Client: A phenylalanine sits in the middle of the helical site on my target, a DUF1801 domain-containing protein from Telluribacter, and I have a 64-residue minibinder modelled against it.

The target sequence is: METTPYEYIEKQNPHVRGILFTMLGVIQTADEGISCRMNWGIPFFYFRGSSWCYLAFVKKWNCVEIGFTRGHLLPNNSGILLDRGRNTVRSIAFSSLQDFYSREEAVREVIQEALLLDISDTNYRPQIPR

The starting design is: KRRFPLEEISDLVFEVVEEIKAGNSEKVEELLRQLREIEKEASPNYARFISGNLEWLEELRRKR

The two are predicted to dock like this:
Amino acid sequence: METTPYEYIEKQNPHVRGILFTMLGVIQTADEGISCRMNWGIPFFYFRGSSWCYLAFVKKWNCVEIGFTRGHLLPNNSGILLDRGRNTVRSIAFSSLQDFYSREEAVREVIQEALLLDISDTNYRPQIPR
Amino acid sequence: KRRFPLEEISDLVFEVVEEIKAGNSEKVEELLRQLREIEKEASPNYARFISGNLEWLEELRRKR
Repeated sequence: METTPYEYIEKQNPHVRGILFTMLGVIQTADEGISCRMNWGIPFFYFRGSSWCYLAFVKKWNCVEIGFTRGHLLPNNSGILLDRGRNTVRSIAFSSLQDFYSREEAVREVIQEALLLDISDTNYRPQIPR
Repeated sequence: KRRFPLEEISDLVFEVVEEIKAGNSEKVEELLRQLREIEKEASPNYARFISGNLEWLEELRRKR
């Protein structure tokens, strides 16, 4: 039986589940054109036909992460995007809902910047590769 | 101070899950009604999110 994003989230311990569900809602409500389905065993989000972020509990770091598949192209003006030794993926880590509430505006800004990459790739190069 | 709407939705959704597991059909119906009331007053994106949750919860109930 194929797991849905709801089932993935429901099966986590209550602390992790609460963070995951809130982030699912934050991402899903950011734009009407966003959809979510399982890929690689975790919830992936799609916009304009392409995946642009994912949501997972990451055991290695004991936190919930929103991972941006083209995160290297995003501005990191608030400093909340972590590279964790990856070439293109950047993520925002949450150990509690307070981590979101205290950074809500910045998190929502990153989500909007990521969506804009799919609309106009050539217009978004705030992190010039060097 | 009022909690974020997503926390309220989360609390209700997972309370429904627990009441389904417990077989408390009357409580399940009451909680689903509360979610539908929130859906009716929510902005379009939130209403769509709640509708997806309701659809999942109804499917979960049918499996039990």

Consultant: That is target F21, which lies under the binder's first and third helices. Everything I say about structures and binding comes from computed predictions, not measurements.

Client: With E7→V and F49→W together, does the binder become less sticky toward the target?

Consultant: Yes, it is predicted to be far less sticky. In the starting design, binder E7 hydrogen-bonds to target Y101, and binder F49 rests against target F21, L24, G25, Q28 and T29. The mutant cannot be placed reliably. Valine cannot make that hydrogen bond and tryptophan may be too bulky, but I can't separate their effects.

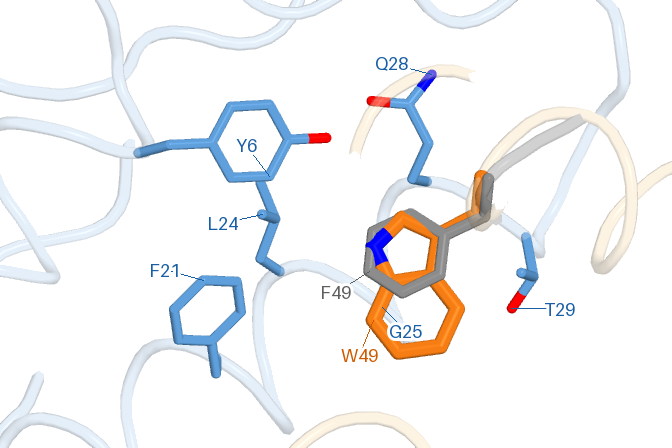
F49→W beside target F21, L24, G25, Q28 and T29, with the old side chain gray, the new one orange and target residues blue. In every panel, a dashed line is a polar contact in that particular model; the text counts only contacts that most of the models share.

Client: Does S10→R represent an improvement in binding?

Consultant: No, the prediction is a large regression. Binder S10 touches target F21. Arginine keeps that contact and adds a hydrogen bond to target T22, but binder K21 ends up near target R17, another positive charge. The long side chain may force an awkward shift in the fit.

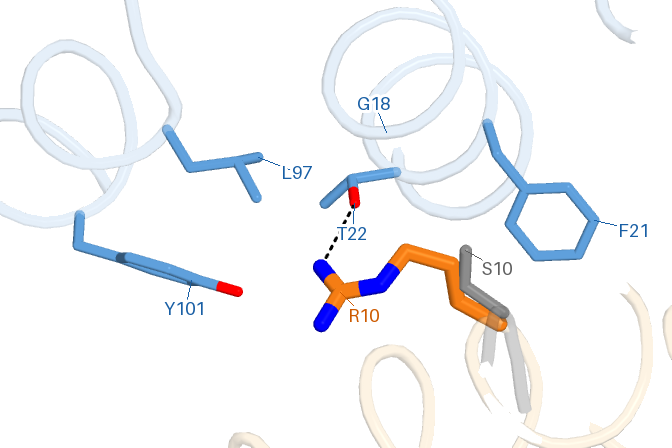
S10→R with target G18, F21, T22, L97 and Y101.

Client: What does F49→Y do to the strength of the complex?

Consultant: It greatly weakens the modelled complex. The ring still meets target L24, G25, Q28 and T29, and now hydrogen-bonds to the backbone of target F21. However, binder I9 loses touch with F21, and binder K21 approaches target R17. Despite new polar contacts elsewhere, I infer that making room for the hydroxyl disturbs the packing.

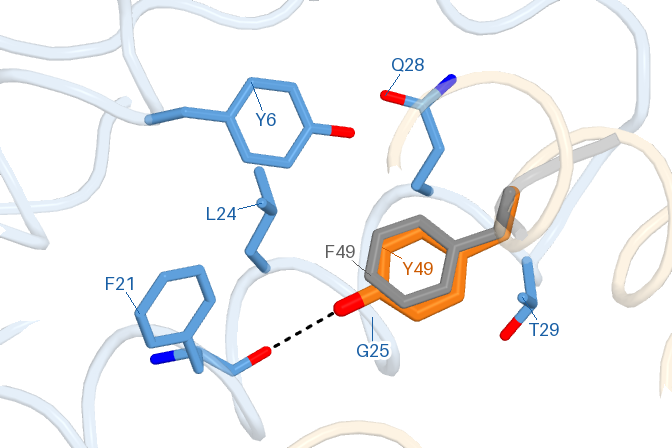
F49→Y among target F21, L24, G25, Q28 and T29.

Client: In the computational model, does F14→E tighten or loosen the complex?

Consultant: It loosens it severely, leaving no dependable bound arrangement. Binder F14 lies across target E10, R17 and F21. Glutamate removes that broad nonpolar surface and would put a negative charge near target E10, which probably outweighs any attraction to R17.

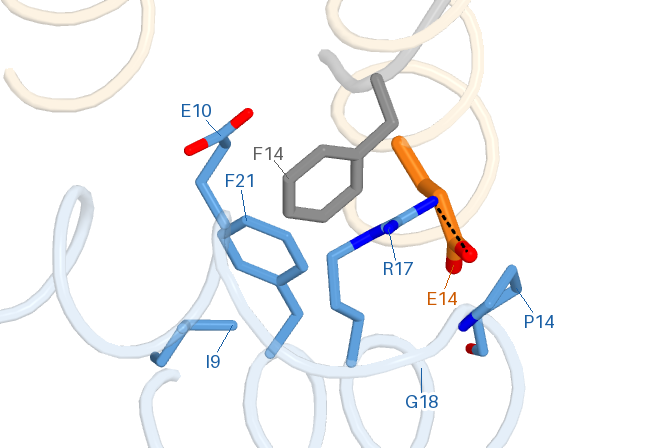
F14→E near target E10, R17, G18 and F21.

Client: What is the expected binding outcome of F4→Y with L6→V?

Consultant: Probably much diminished binding. Binder F4 is in a loop with no lasting target contact, while L6, on the first helix, touches target T22, G25 and V26. The mutant's position on the target is uncertain. Valine is shorter and less suited to helices than leucine, though either mutation could be responsible.

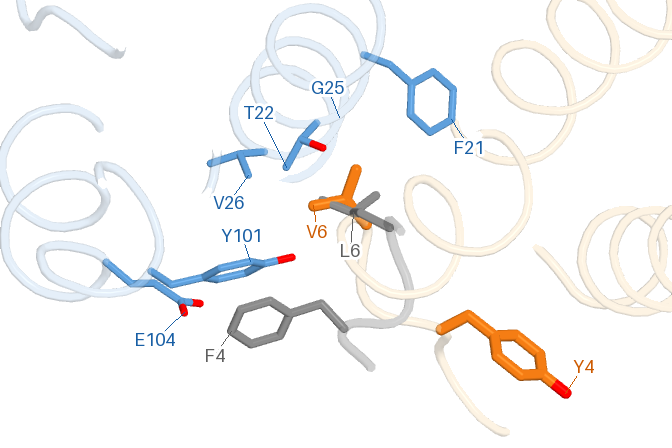
L6→V and F4→Y with target T22, G25, V26, Y101 and E104.

Client: With S43→P, does the binder become less sticky?

Consultant: No, it is predicted to become stickier. Neither residue at this loop position keeps contact with the target. Elsewhere, binder R3 settles against target Y101, and binder K63 loses its salt bridge to target E7. Proline may stiffen the loop leading into the third helix. This mutant becomes the best design so far, and the next mutations build on it.

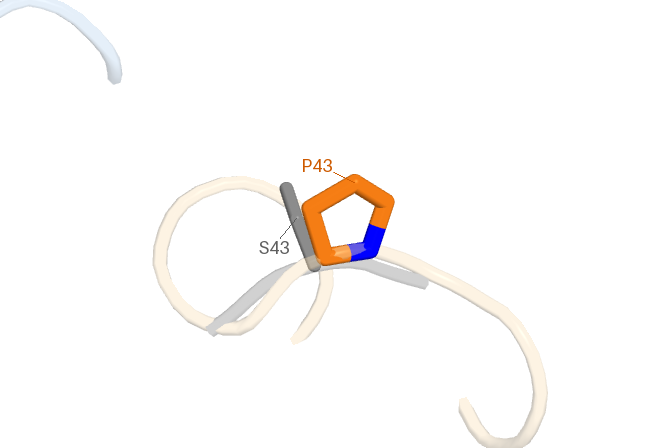
S43→P, with no target residue near enough to draw.

Client: Is L6→P an improvement in binding?

Consultant: No, it is a steep predicted regression. Binder L6 covers target G25 and V26, and with proline no trustworthy complex emerges. Proline lacks both leucine's reach and a backbone amide hydrogen, so it may spoil the packing or distort the helix.

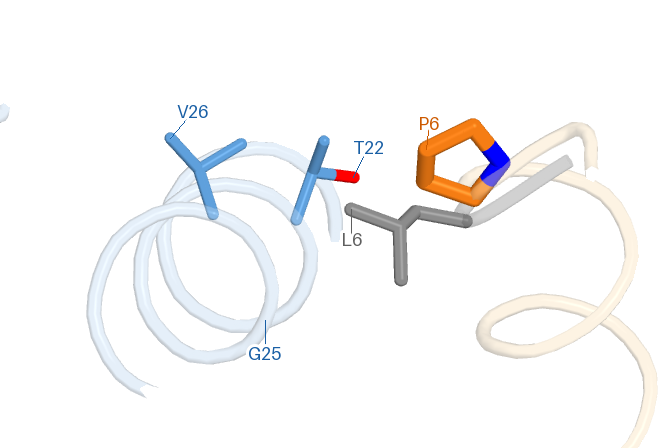
L6→P laid onto the earlier design's pose, beside target T22, G25 and V26.

Client: What does N53→Q do to the strength of the complex?

Consultant: It weakens it sharply in the prediction. In the best design so far, N53 on the third helix touches target F21 and makes both a backbone and a side-chain hydrogen bond to target Y6. Glutamine touches both rings but makes neither bond. Its extra length may keep the helix from seating closely.

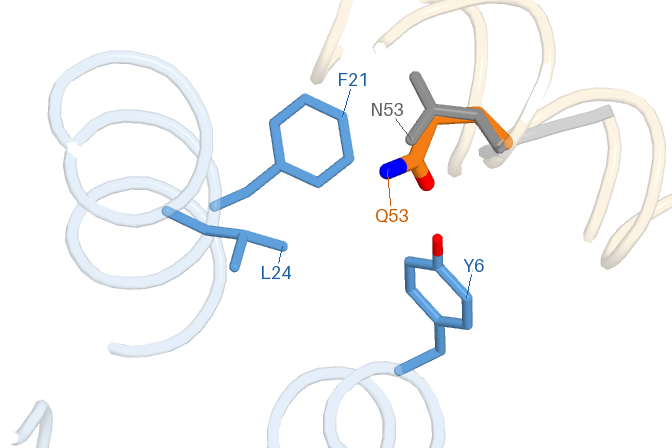
N53→Q next to target Y6, F21 and L24.

Client: Does V17→K tighten or loosen the modelled complex?

Consultant: It loosens it greatly. Binder V17, on the first helix, leans on target E10. Lysine might seem a natural partner for that acid, yet the mutant finds no convincing placement. Perhaps the spot needs a compact nonpolar group, especially with binder K21 already pairing with E10 a turn away.

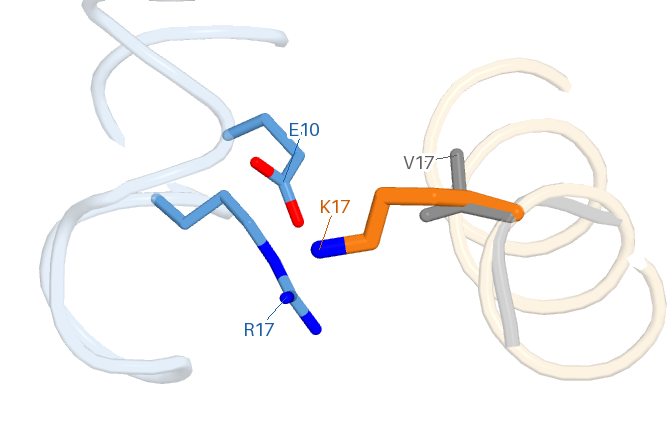
V17→K laid onto the earlier design's pose, near target E10 and R17.

Client: What binding outcome should I expect from V16→L?

Consultant: Probably much poorer binding. Neither side chain at this first-helix position steadily touches the target. Binder N53 loses a hydrogen bond to target Y6, but the contacts don't really explain so large a drop. Leucine may alter how the binder's own helices fit together.

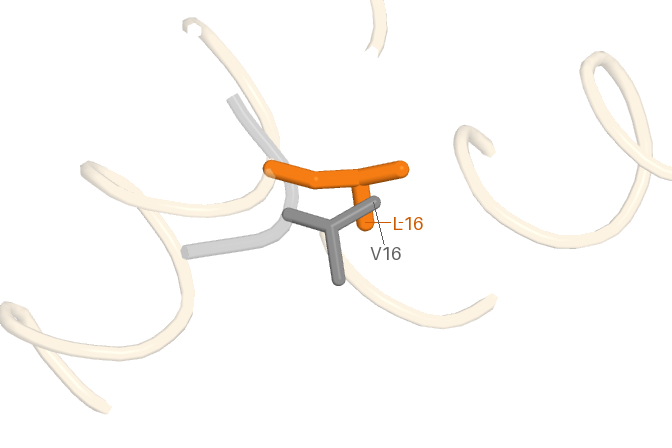
V16→L, with no target residue within drawing range.

Client: With E15→Q and N45→L, does the binder become less sticky?

Consultant: No, the prediction is a stickier binder. Binder position 15 has no regular target contact either way. On the third helix, N45 touches target T29 and hydrogen-bonds to its backbone. Leucine gives up the bond but spreads across target T29, D31 and E32, while binder R48 gains a hydrogen bond to the backbone of E32. That wider contact plausibly helps, though neither mutation appears alone. Both join P43 in the best design so far.

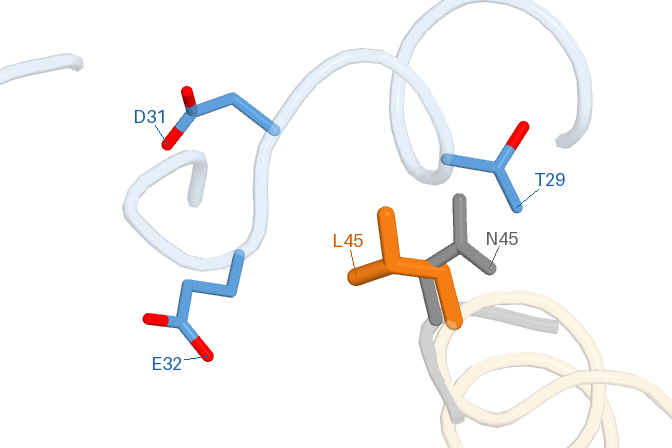
N45→L beside target T29, D31 and E32.

Client: Does F49→M with N53→T improve binding?

Consultant: No, it is a computed regression. Of the target patch under binder F49, methionine reaches only G25. Threonine touches target Y6 and F21 but lacks asparagine's hydrogen bonds to Y6, including the backbone one. Either mutation, or both, could account for the decline.

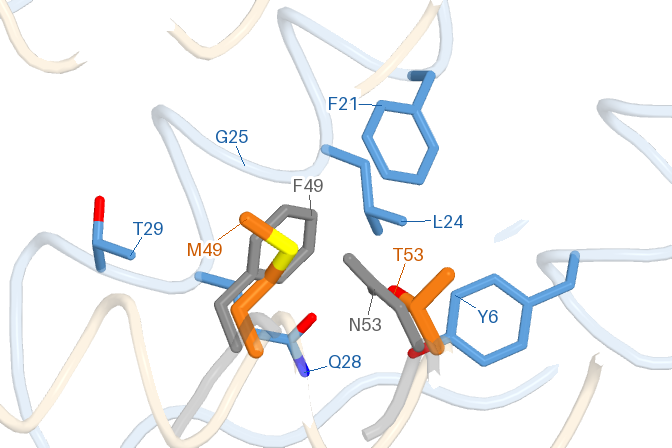
F49→M and N53→T with target Y6, F21, L24, G25, Q28 and T29.

Client: What do Q15→E and N53→A do to the strength of the complex?

Consultant: Nothing notable in the model, so neither is kept. Binder position 15 still stays off the target. Alanine retains the backbone hydrogen bond to target Y6 but loses the side-chain bond and the contact with target F21. Binder I9 and F49 also shed some contact, while binder E18 gains a salt bridge to target R17. I infer that at position 53, a close backbone approach matters more than the amide.

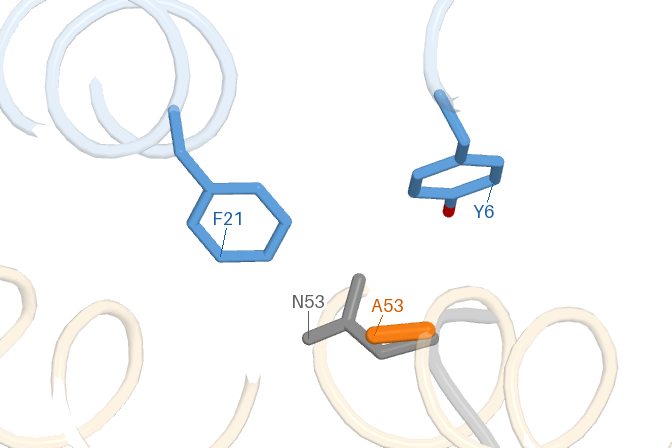
N53→A near target Y6 and F21.

Client: In the model, does K21→P tighten or loosen the complex?

Consultant: Neither, the modelled complex holds about as well, and lysine stays. Proline removes the salt bridge from this first-helix position to target E10. However, binder R64 picks up E10, binder E18 pairs with target R17, and binder G52 makes a backbone hydrogen bond to target Y6. These may offset the loss.

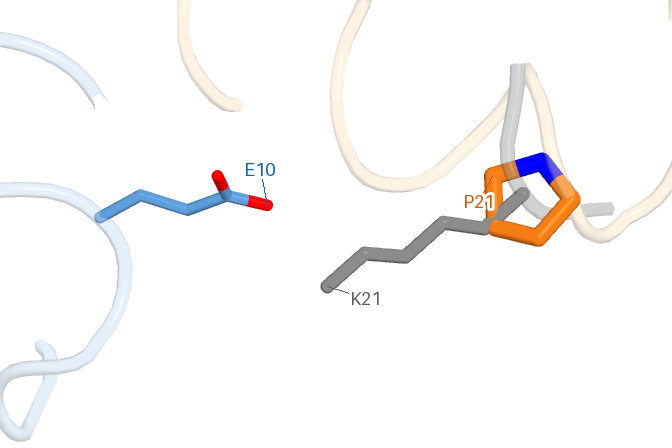
K21→P beside target E10.

Client: What is the expected outcome of S10→W?

Consultant: Probably greatly diminished binding. Binder S10 fits against target F21, whereas the tryptophan mutant has no credible docked position. Taken with the arginine result, this suggests there is little room here for a large side chain.

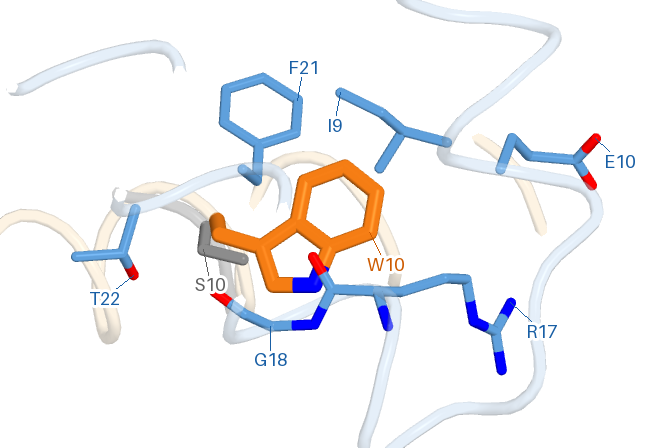
S10→W among target R17, G18, F21 and T22.

Client: With K21→R, does the binder become less sticky?

Consultant: No, it is predicted to be about equally sticky. Arginine carries the same charge as lysine and makes the same salt bridge to target E10, which likely explains the tie. The mutation is not carried forward.

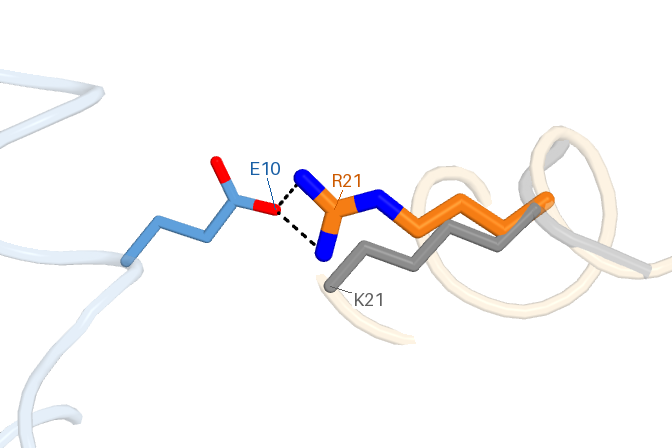
K21→R beside target E10.

Client: Which design is best overall?

Consultant: The one carrying E15→Q, S43→P and N45→L. It is predicted to bind far better than the start, and its interface is modelled with confidence.

Its sequence is: KRRFPLEEISDLVFQVVEEIKAGNSEKVEELLRQLREIEKEAPPLYARFISGNLEWLEELRRKR

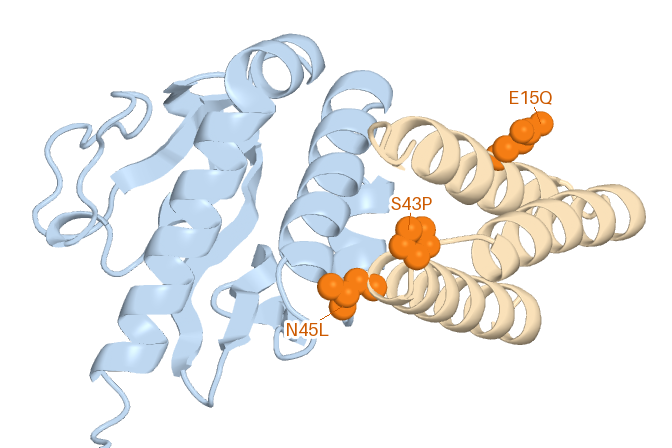
The whole final complex, with the target pale blue, the binder pale orange and side chains that differ from the start as orange spheres.

Client: So what does this target want from a binder?

Consultant: The predictions favor close, mostly nonpolar packing around target F21. On the binder's first helix, that means I9, V13 and aromatic F14, with a small residue at 10. Binder L6 flanks them over target G25 and V26, and compact binder V17 meets target E10. On the third helix, they favor phenylalanine at 49 and a short residue at 53 that preserves the backbone hydrogen bond to target Y6, which binder W56 also touches.

At the edges, the favored design has proline in the loop at 43 and leucine at 45 against target T29, D31 and E32. Binder R3 and E7 reach target Y101, while the salt bridge from binder position 21 appears replaceable.

The predictions argue against bulk at binder positions 10 and 16, proline at 6, an acid at 14, lysine at 17, tyrosine at 49 and glutamine at 53. On this surface, an added hydrogen bond seems to be worth less than an undisturbed fit around target F21.